# Redesigning a minibinder for a MarR family regulator

The target is a MarR family transcriptional regulator from Eubacteriales.

Target sequence: MEIIDTLNLIRSTSLLRKNYANFVNKSLSNSDITLSEFAYLKEVVNCDGVAQDELIRNLSIDKAAATRIAQSLEKKEIIRRVRNKNNKRFFNVFLTDEGHKYADFIKQTLNDFYKVLNNEVSSSDMKTFMTIFKKINGSFEE

Starting binder: MFEELEKSQREFFEEIAEEAKGGSPEEKKRAELIILVAVVYVLNEEMKKVFSDPDADEKERQEFFKFEKNIIDLAIEFVKKIEKN

The two are predicted to dock like this:
Amino acid sequence: MEIIDTLNLIRSTSLLRKNYANFVNKSLSNSDITLSEFAYLKEVVNCDGVAQDELIRNLSIDKAAATRIAQSLEKKEIIRRVRNKNNKRFFNVFLTDEGHKYADFIKQTLNDFYKVLNNEVSSSDMKTFMTIFKKINGSFEE
Amino acid sequence: MFEELEKSQREFFEEIAEEAKGGSPEEKKRAELIILVAVVYVLNEEMKKVFSDPDADEKERQEFFKFEKNIIDLAIEFVKKIEKN
């Protein structure tokens, strides 16, 4: 029974991820960026000039994947990468003027998804859920 | 595109369940944990391929979601078989 409960937890988180991905992808239908590019840009919007290493850690992707996404966004003139002054193997990632147009779009998309959740779950219960989820994930960092 | 991987995972879970048949409660729990670990591993590896690729399209993502559901359903099926013997 405990293993089945764990598998059902995995199913529930998988469904949430699917619903999130589908929601964001609908929002992207009128944009020139992909779901993976959206995820990458979200990190840059949160921290303009973010180090490549930090971005890779936050996304839980490998360096090759991050490089491919970054190259795609650079071709679209949405980001620019600047080699680190102290270590030329590393980049810091910045939004361009074009990239800044996406910042409000990304924030609005995330806020709209939260509103969908908030229709079903009170703000108080959402706070409780986020606290519990943080404790669960913290158990694996320790 | 995931049909062969689903078949391979079914064959693996069948083998694990057969090896646990008639086992102690501890042996059965170990078999169930192996199935759980395999699910986590394979879903993580396949998710990386689909969601880290800027060229991946919506069809590929929907195929992954179907695969994800099928693998979890399959794992639950075999965990129940192990518990029943």

Every structure and binding outcome here is a computational prediction, not an assay result.

## Design 1: E32A+S52G+P54I+Q62N

Q: In the starting binder, E32 rests on target I3, S52 grazes target I61, A65 and I69, loop residue P54 meets target R68 and I69, and Q62 hydrogen-bonds to target N22. What does replacing all four do?

A: The modelled interface improves, making this the running best. I54 lies against target E37 and I69, and binder F51 gains a backbone hydrogen bond to target S36, although positions 58 and 62 lose their hydrogen bonds. Isoleucine may suit the hydrophobic target I69, but its contribution is not isolated.

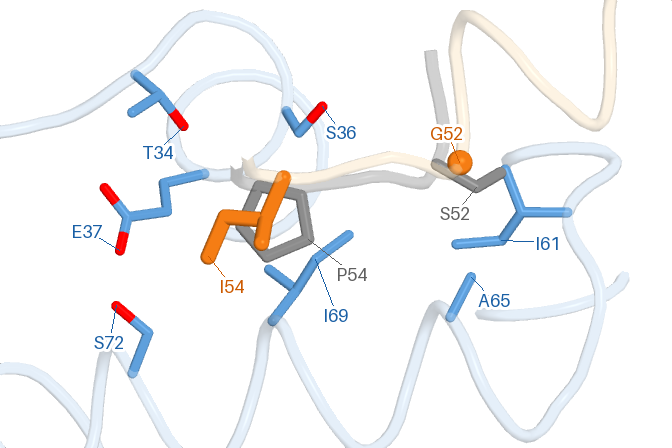
P54I and S52G near target E37, I61 and I69, with old side chains gray, new ones orange and target residues blue. Here and below, any dashes link polar atoms that lie close in one sampled model; a bond that most other predictions lack is treated as absent in the text.

## Design 2: I54F+E83L

Q: I54 contacts target E37 and I69, while E83 touches target M1. How do phenylalanine and leucine fare?

A: The predicted loss is large, and both are dropped. No reliable binding arrangement emerges, so crowding by the ring is only a guess.

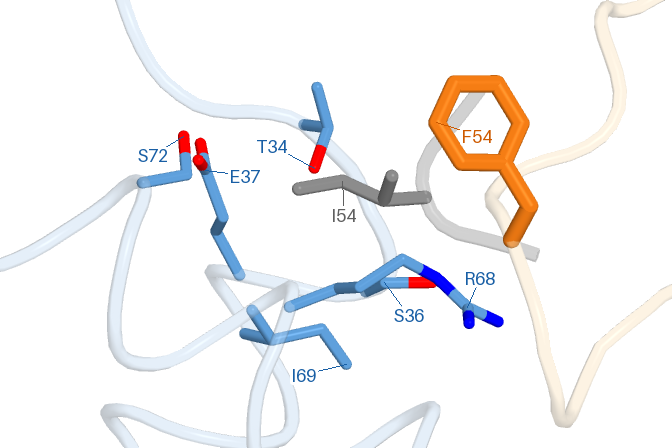
I54F beside target E37, R68 and I69.

## Design 3: A32N+K48I+A75H

Q: A32 sits against target I3, K48 brushes target S60, and A75 meets target L7. What happens when they change together?

A: This design is far inferior by the score and cannot be placed confidently. Larger, polar replacements for the alanines may fit poorly against hydrophobic partners.

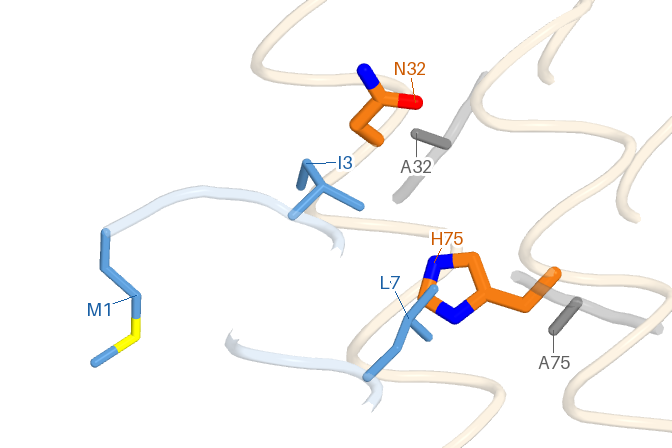
A75H and A32N near target I3 and L7.

## Design 4: I54V+F65Y+I76L

Q: I54 touches target E37 and I69, F65 covers target K18 and A21, and I76 meets target L7. Do conservative substitutions matter here?

A: They are predicted to weaken binding and are discarded. V54 and L76 keep their partners, but Y65 loses target A21, perhaps because the added hydroxyl shifts the ring.

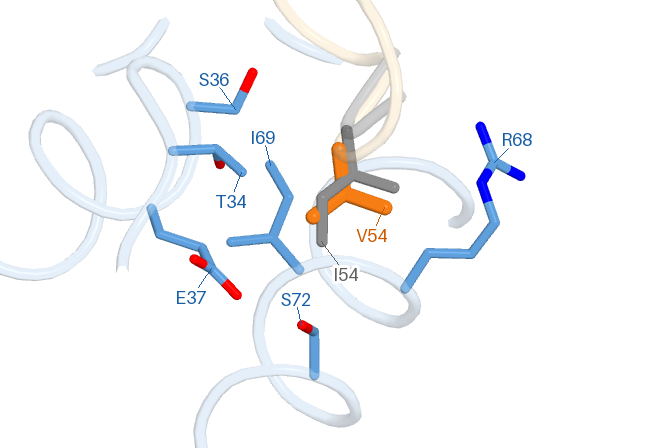
I54V beside target E37 and I69.

## Design 5: R61Q

Q: R61, on helix 3, hydrogen-bonds to target N25 and leans on target L35. How does glutamine compare?

A: It brings a predicted gain and joins the running best. Q61 keeps both interactions and binder E58 settles against target N25, though F51's hydrogen bond goes. A shorter, neutral side chain may do the same job with less flexibility to surrender.

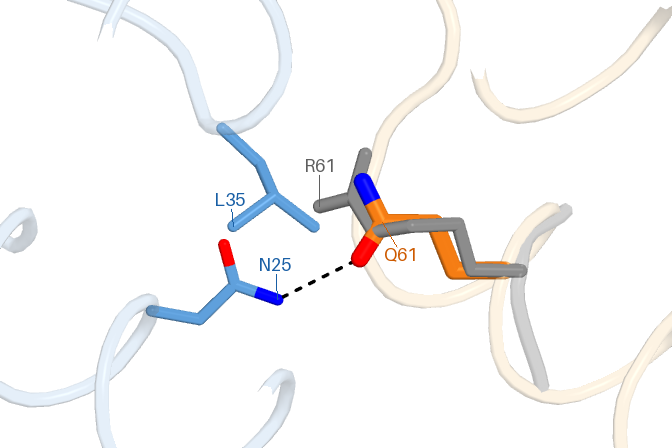
R61Q with target N25 and L35.

## Design 6: L36I+D73N+E83A

Q: L36 nestles among target I3, T6 and L7, D73 forms a salt bridge with target R11, and E83 hydrogen-bonds to target M1's backbone. What follows from replacing them?

A: The modelled interface deteriorates, so the running best stands. I36 keeps its neighbors, N73 offers target R11 only a hydrogen bond, and A83 has no lasting contact. The diminished polar interactions may contribute.

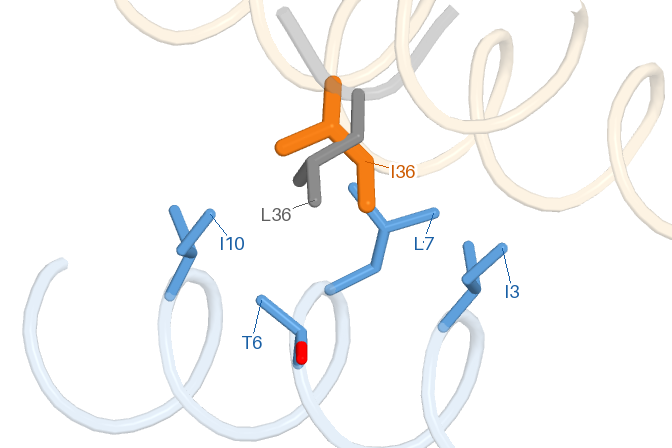
L36I among target I3, T6 and L7.

## Design 7: E83N

Q: What if only E83, with its hydrogen bond to target M1, changes?

A: The score holds about level, and E83 stays. N83 merely skims target M1 and I4, suggesting that this bond is dispensable and that design 6 suffers for other reasons.

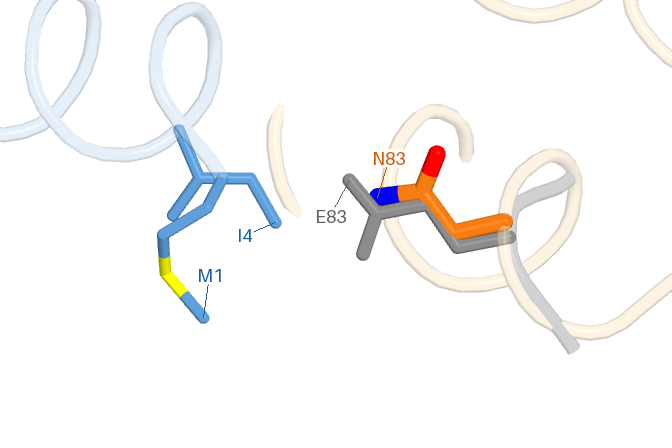
E83N near target M1 and I4.

## Design 8: E18Q

Q: E18, on helix 1, has no lasting target contact. Does removing its charge matter?

A: Predicted binding is essentially unchanged, probably because Q18 also stays clear of the target. It is not kept.

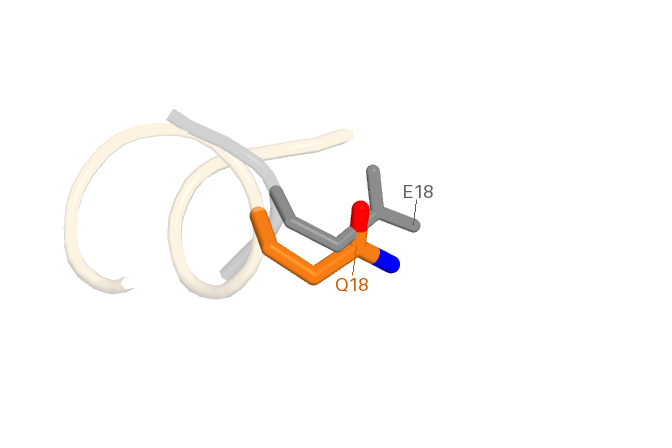
E18Q, with no target residue close enough to draw.

## Design 9: L33E

Q: L33, on helix 2, only grazes target I3 in the running best. What does glutamate do there?

A: It proves superior by the score and is carried forward. E33 makes fuller contact with target I3, plausibly through its methylene groups while the charged tip stays in water.

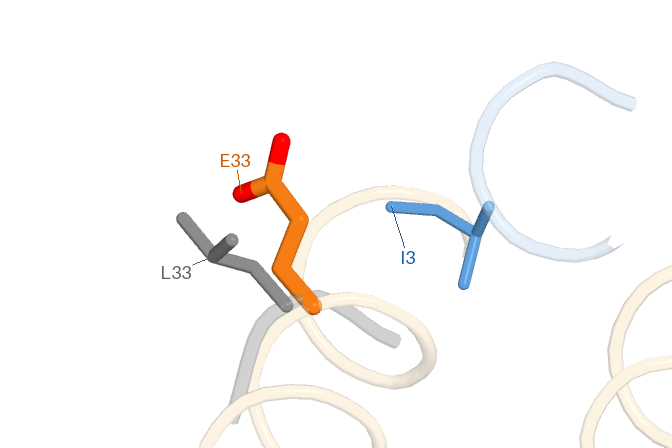
L33E beside target I3.

## Design 10: D57S

Q: Loop residue D57 has no steady partner on the target. How does serine fare?

A: There is no real predicted change, so D57 remains. S57 finds no partner either.

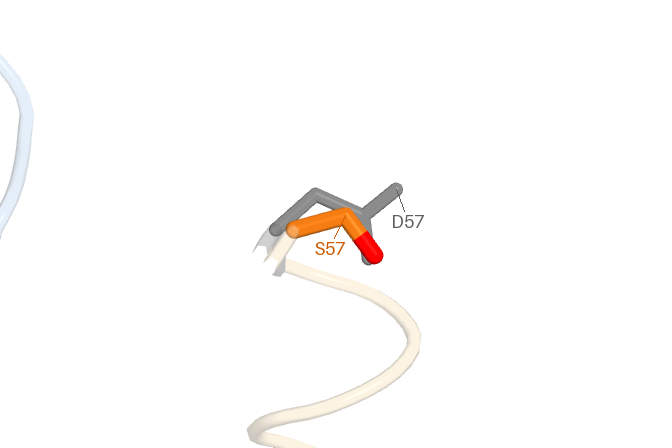
D57S, with no target residue in range.

## Design 11: I34T+M47G

Q: On helix 2, I34 makes no lasting target contact, while M47 lies against target R17. What comes of shrinking both?

A: The pair is predicted to strengthen binding and enters the running best. Neither new residue engages the target, but binder F51 now reaches target R17, which loses its salt bridge to binder E68. Removing methionine may let ring and arginine meet, though T34 could also contribute.

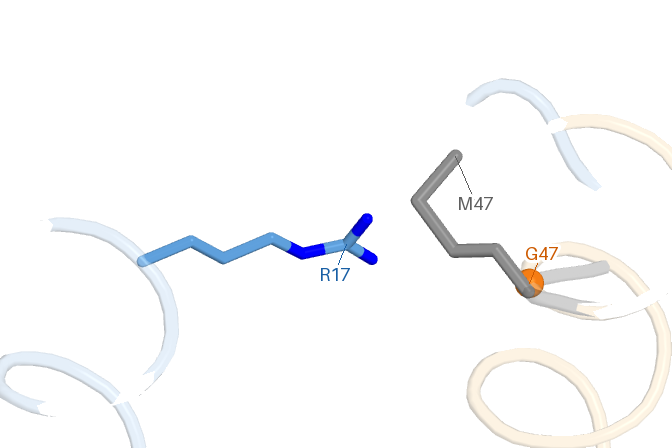
M47G near target R17.

## Design 12: Y41D+L43Y

Q: Y41 lacks a steady target contact, and L43 just reaches target I10. What do aspartate and tyrosine bring?

A: The design roughly ties by the score and is set aside. Y43 sits more fully against target I10, without a net benefit in this combination.

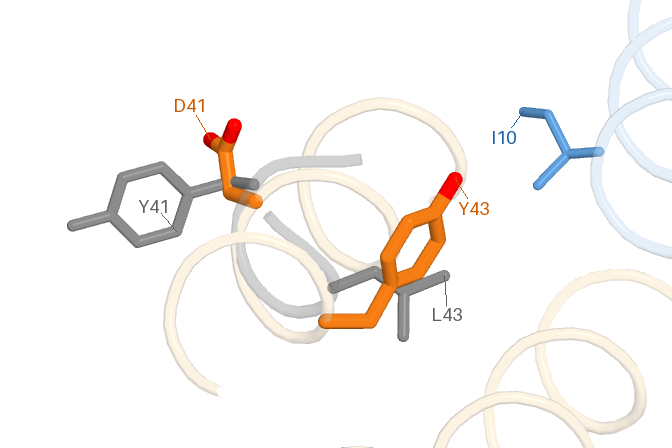
L43Y and Y41D with target I10.

## Design 13: E15S+R30K

Q: Neither E15 on helix 1 nor R30 on helix 2 consistently touches the target. Does replacing them register?

A: The modelled interface is much the same, presumably because both positions remain outside it. Neither substitution is retained.

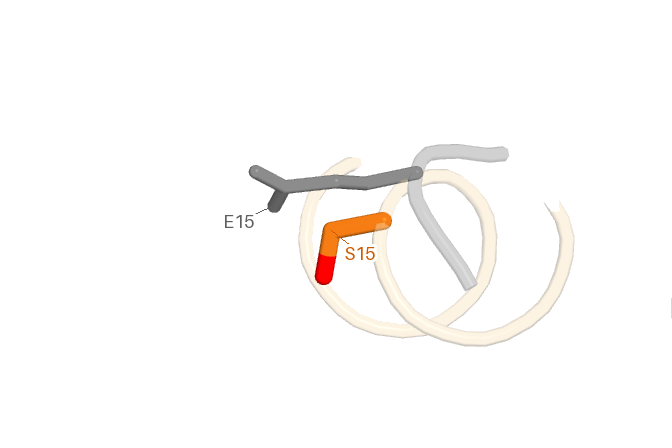
E15S, with no target residue near enough to show.

## Design 14: I16V+L43Y+A75G

Q: I16 lies off the interface, L43 brushes target I10, and A75 rests on target L7. How does this combination compare?

A: It is a predicted loss, leaving the running best in place. Y43 spreads across target I10, S14 and R17, and binder E68 regains its salt bridge, but G75 hardly reaches target L7. Trimming positions 16 and 75 may cost packing or helix stability.

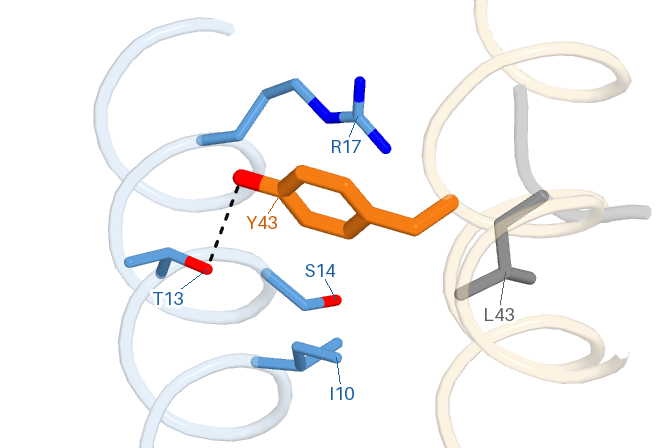
L43Y alongside target I10, T13, S14 and R17.

## Design 15: A32F+E33H+I54M+F65Q

Q: A32 and E33 contact target I3, I54 meets target E37 and I69, and F65 covers target R17, K18 and A21. What if all four change?

A: The modelled interface deteriorates sharply, and nothing is kept. Without a dependable structure, crowding at position 32 and loss of the ring at 65 are only possible causes.

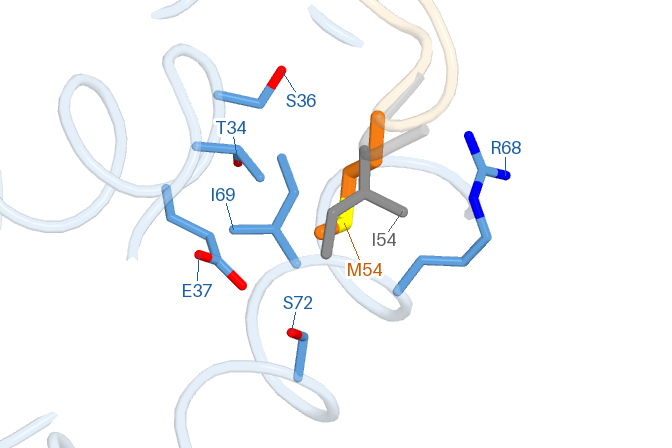
I54M near target E37, R68 and I69.

## Design 16: V40K+E68K+A75E+K80N

Q: V40 grazes target I10, E68 hydrogen-bonds to target S14, and A75 and K80 touch target L7 and I4, respectively. What does rearranging charge here do?

A: Binding is predicted to weaken greatly, and the design is dropped with no trustworthy placement. K68 may repel target R17, while K40 and E75 may force charges against hydrophobic surface.

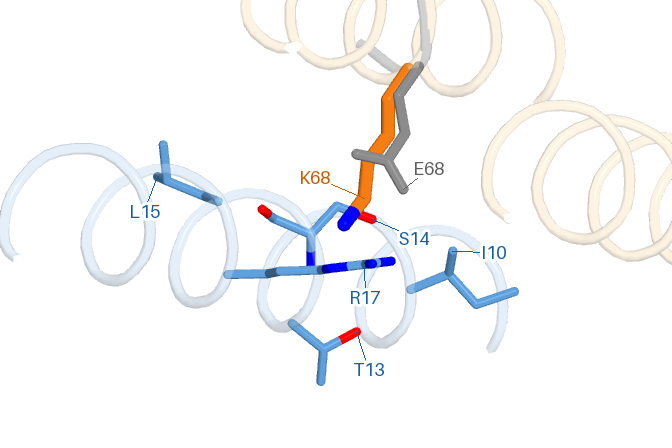
E68K, overlaid on the earlier design's pose, near target S14 and R17.

## Design 17: L43Y+E46V+A75G

Q: L43 lightly touches target I10, E46 has no steady target partner, and A75 meets target L7. How do these substitutions work together?

A: The modelled interface improves, giving a new running best. Y43 lies along target I10, T13, S14 and R17, with a backbone hydrogen bond to that arginine, which V46 also brushes. Binder F51 adds target Y20, N62 hydrogen-bonds to target N22, and E68 recovers its salt bridge.

Design 14 shares L43Y+A75G, so the difference lies in adding V46, keeping I16, or both. Valine may help the residues around target R17 settle together.

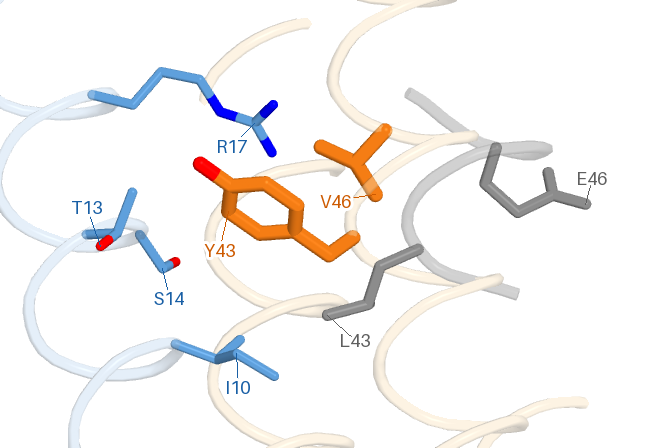
L43Y and E46V with target I10, T13, S14 and R17.

## Design 18: Y43F+F51L

Q: Y43 spans target I10, T13, S14 and R17, while F51 contacts target R17, Y20, A21 and L35. What happens with smaller side chains?

A: The result is inferior by the score and is not adopted. F43 preserves tyrosine's contacts, but L51 trades the ring's packing for a backbone hydrogen bond to target S36, and binder F65 loses target R17. F51L is the likelier cause, though it is not tested alone.

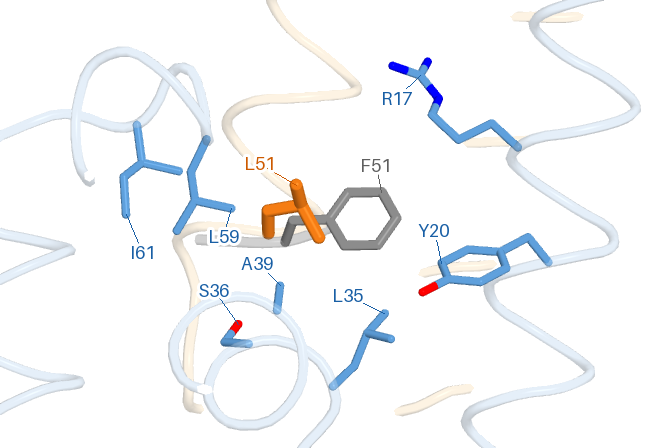
F51L among target R17, Y20, L35 and S36.

## The final design

Design 17 is the overall best, far superior to the start by the score, with a confidently predicted interface. It carries E32A+L33E+I34T+L43Y+E46V+M47G+S52G+P54I+R61Q+Q62N+A75G.

Final binder: MFEELEKSQREFFEEIAEEAKGGSPEEKKRAAETILVAVVYVYNEVGKKVFGDIDADEKEQNEFFKFEKNIIDLGIEFVKKIEKN

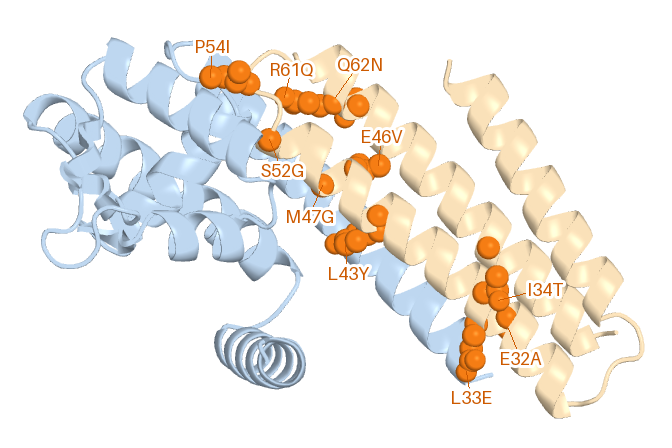
The final complex, with the target pale blue, the binder pale orange and side chains that differ from the start as orange spheres.

## What this target wants

The predictions favor aliphatic side chains at binder positions 36, 39, 72, 76 and 79, covering the hydrophobic strip of target I3, I4, L7 and I10. At its edge, small A32 fits and glutamate outperforms leucine at 33.

Around target R17, they favor the aromatic rings of binder Y43, F51 and F65, with E68 supplying the opposite charge and G47 apparently leaving room. Farther along, the amides Q61 and N62 suit target N25 and N22, and I54 suits target I69. Every design replacing that isoleucine fares worse, though always alongside other substitutions.

They disfavor combinations that put bulky or polar residues at 32 and 75, reverse the charge at 68, or replace F51 or F65. Changing only polar residues away from the interface offers little predicted benefit.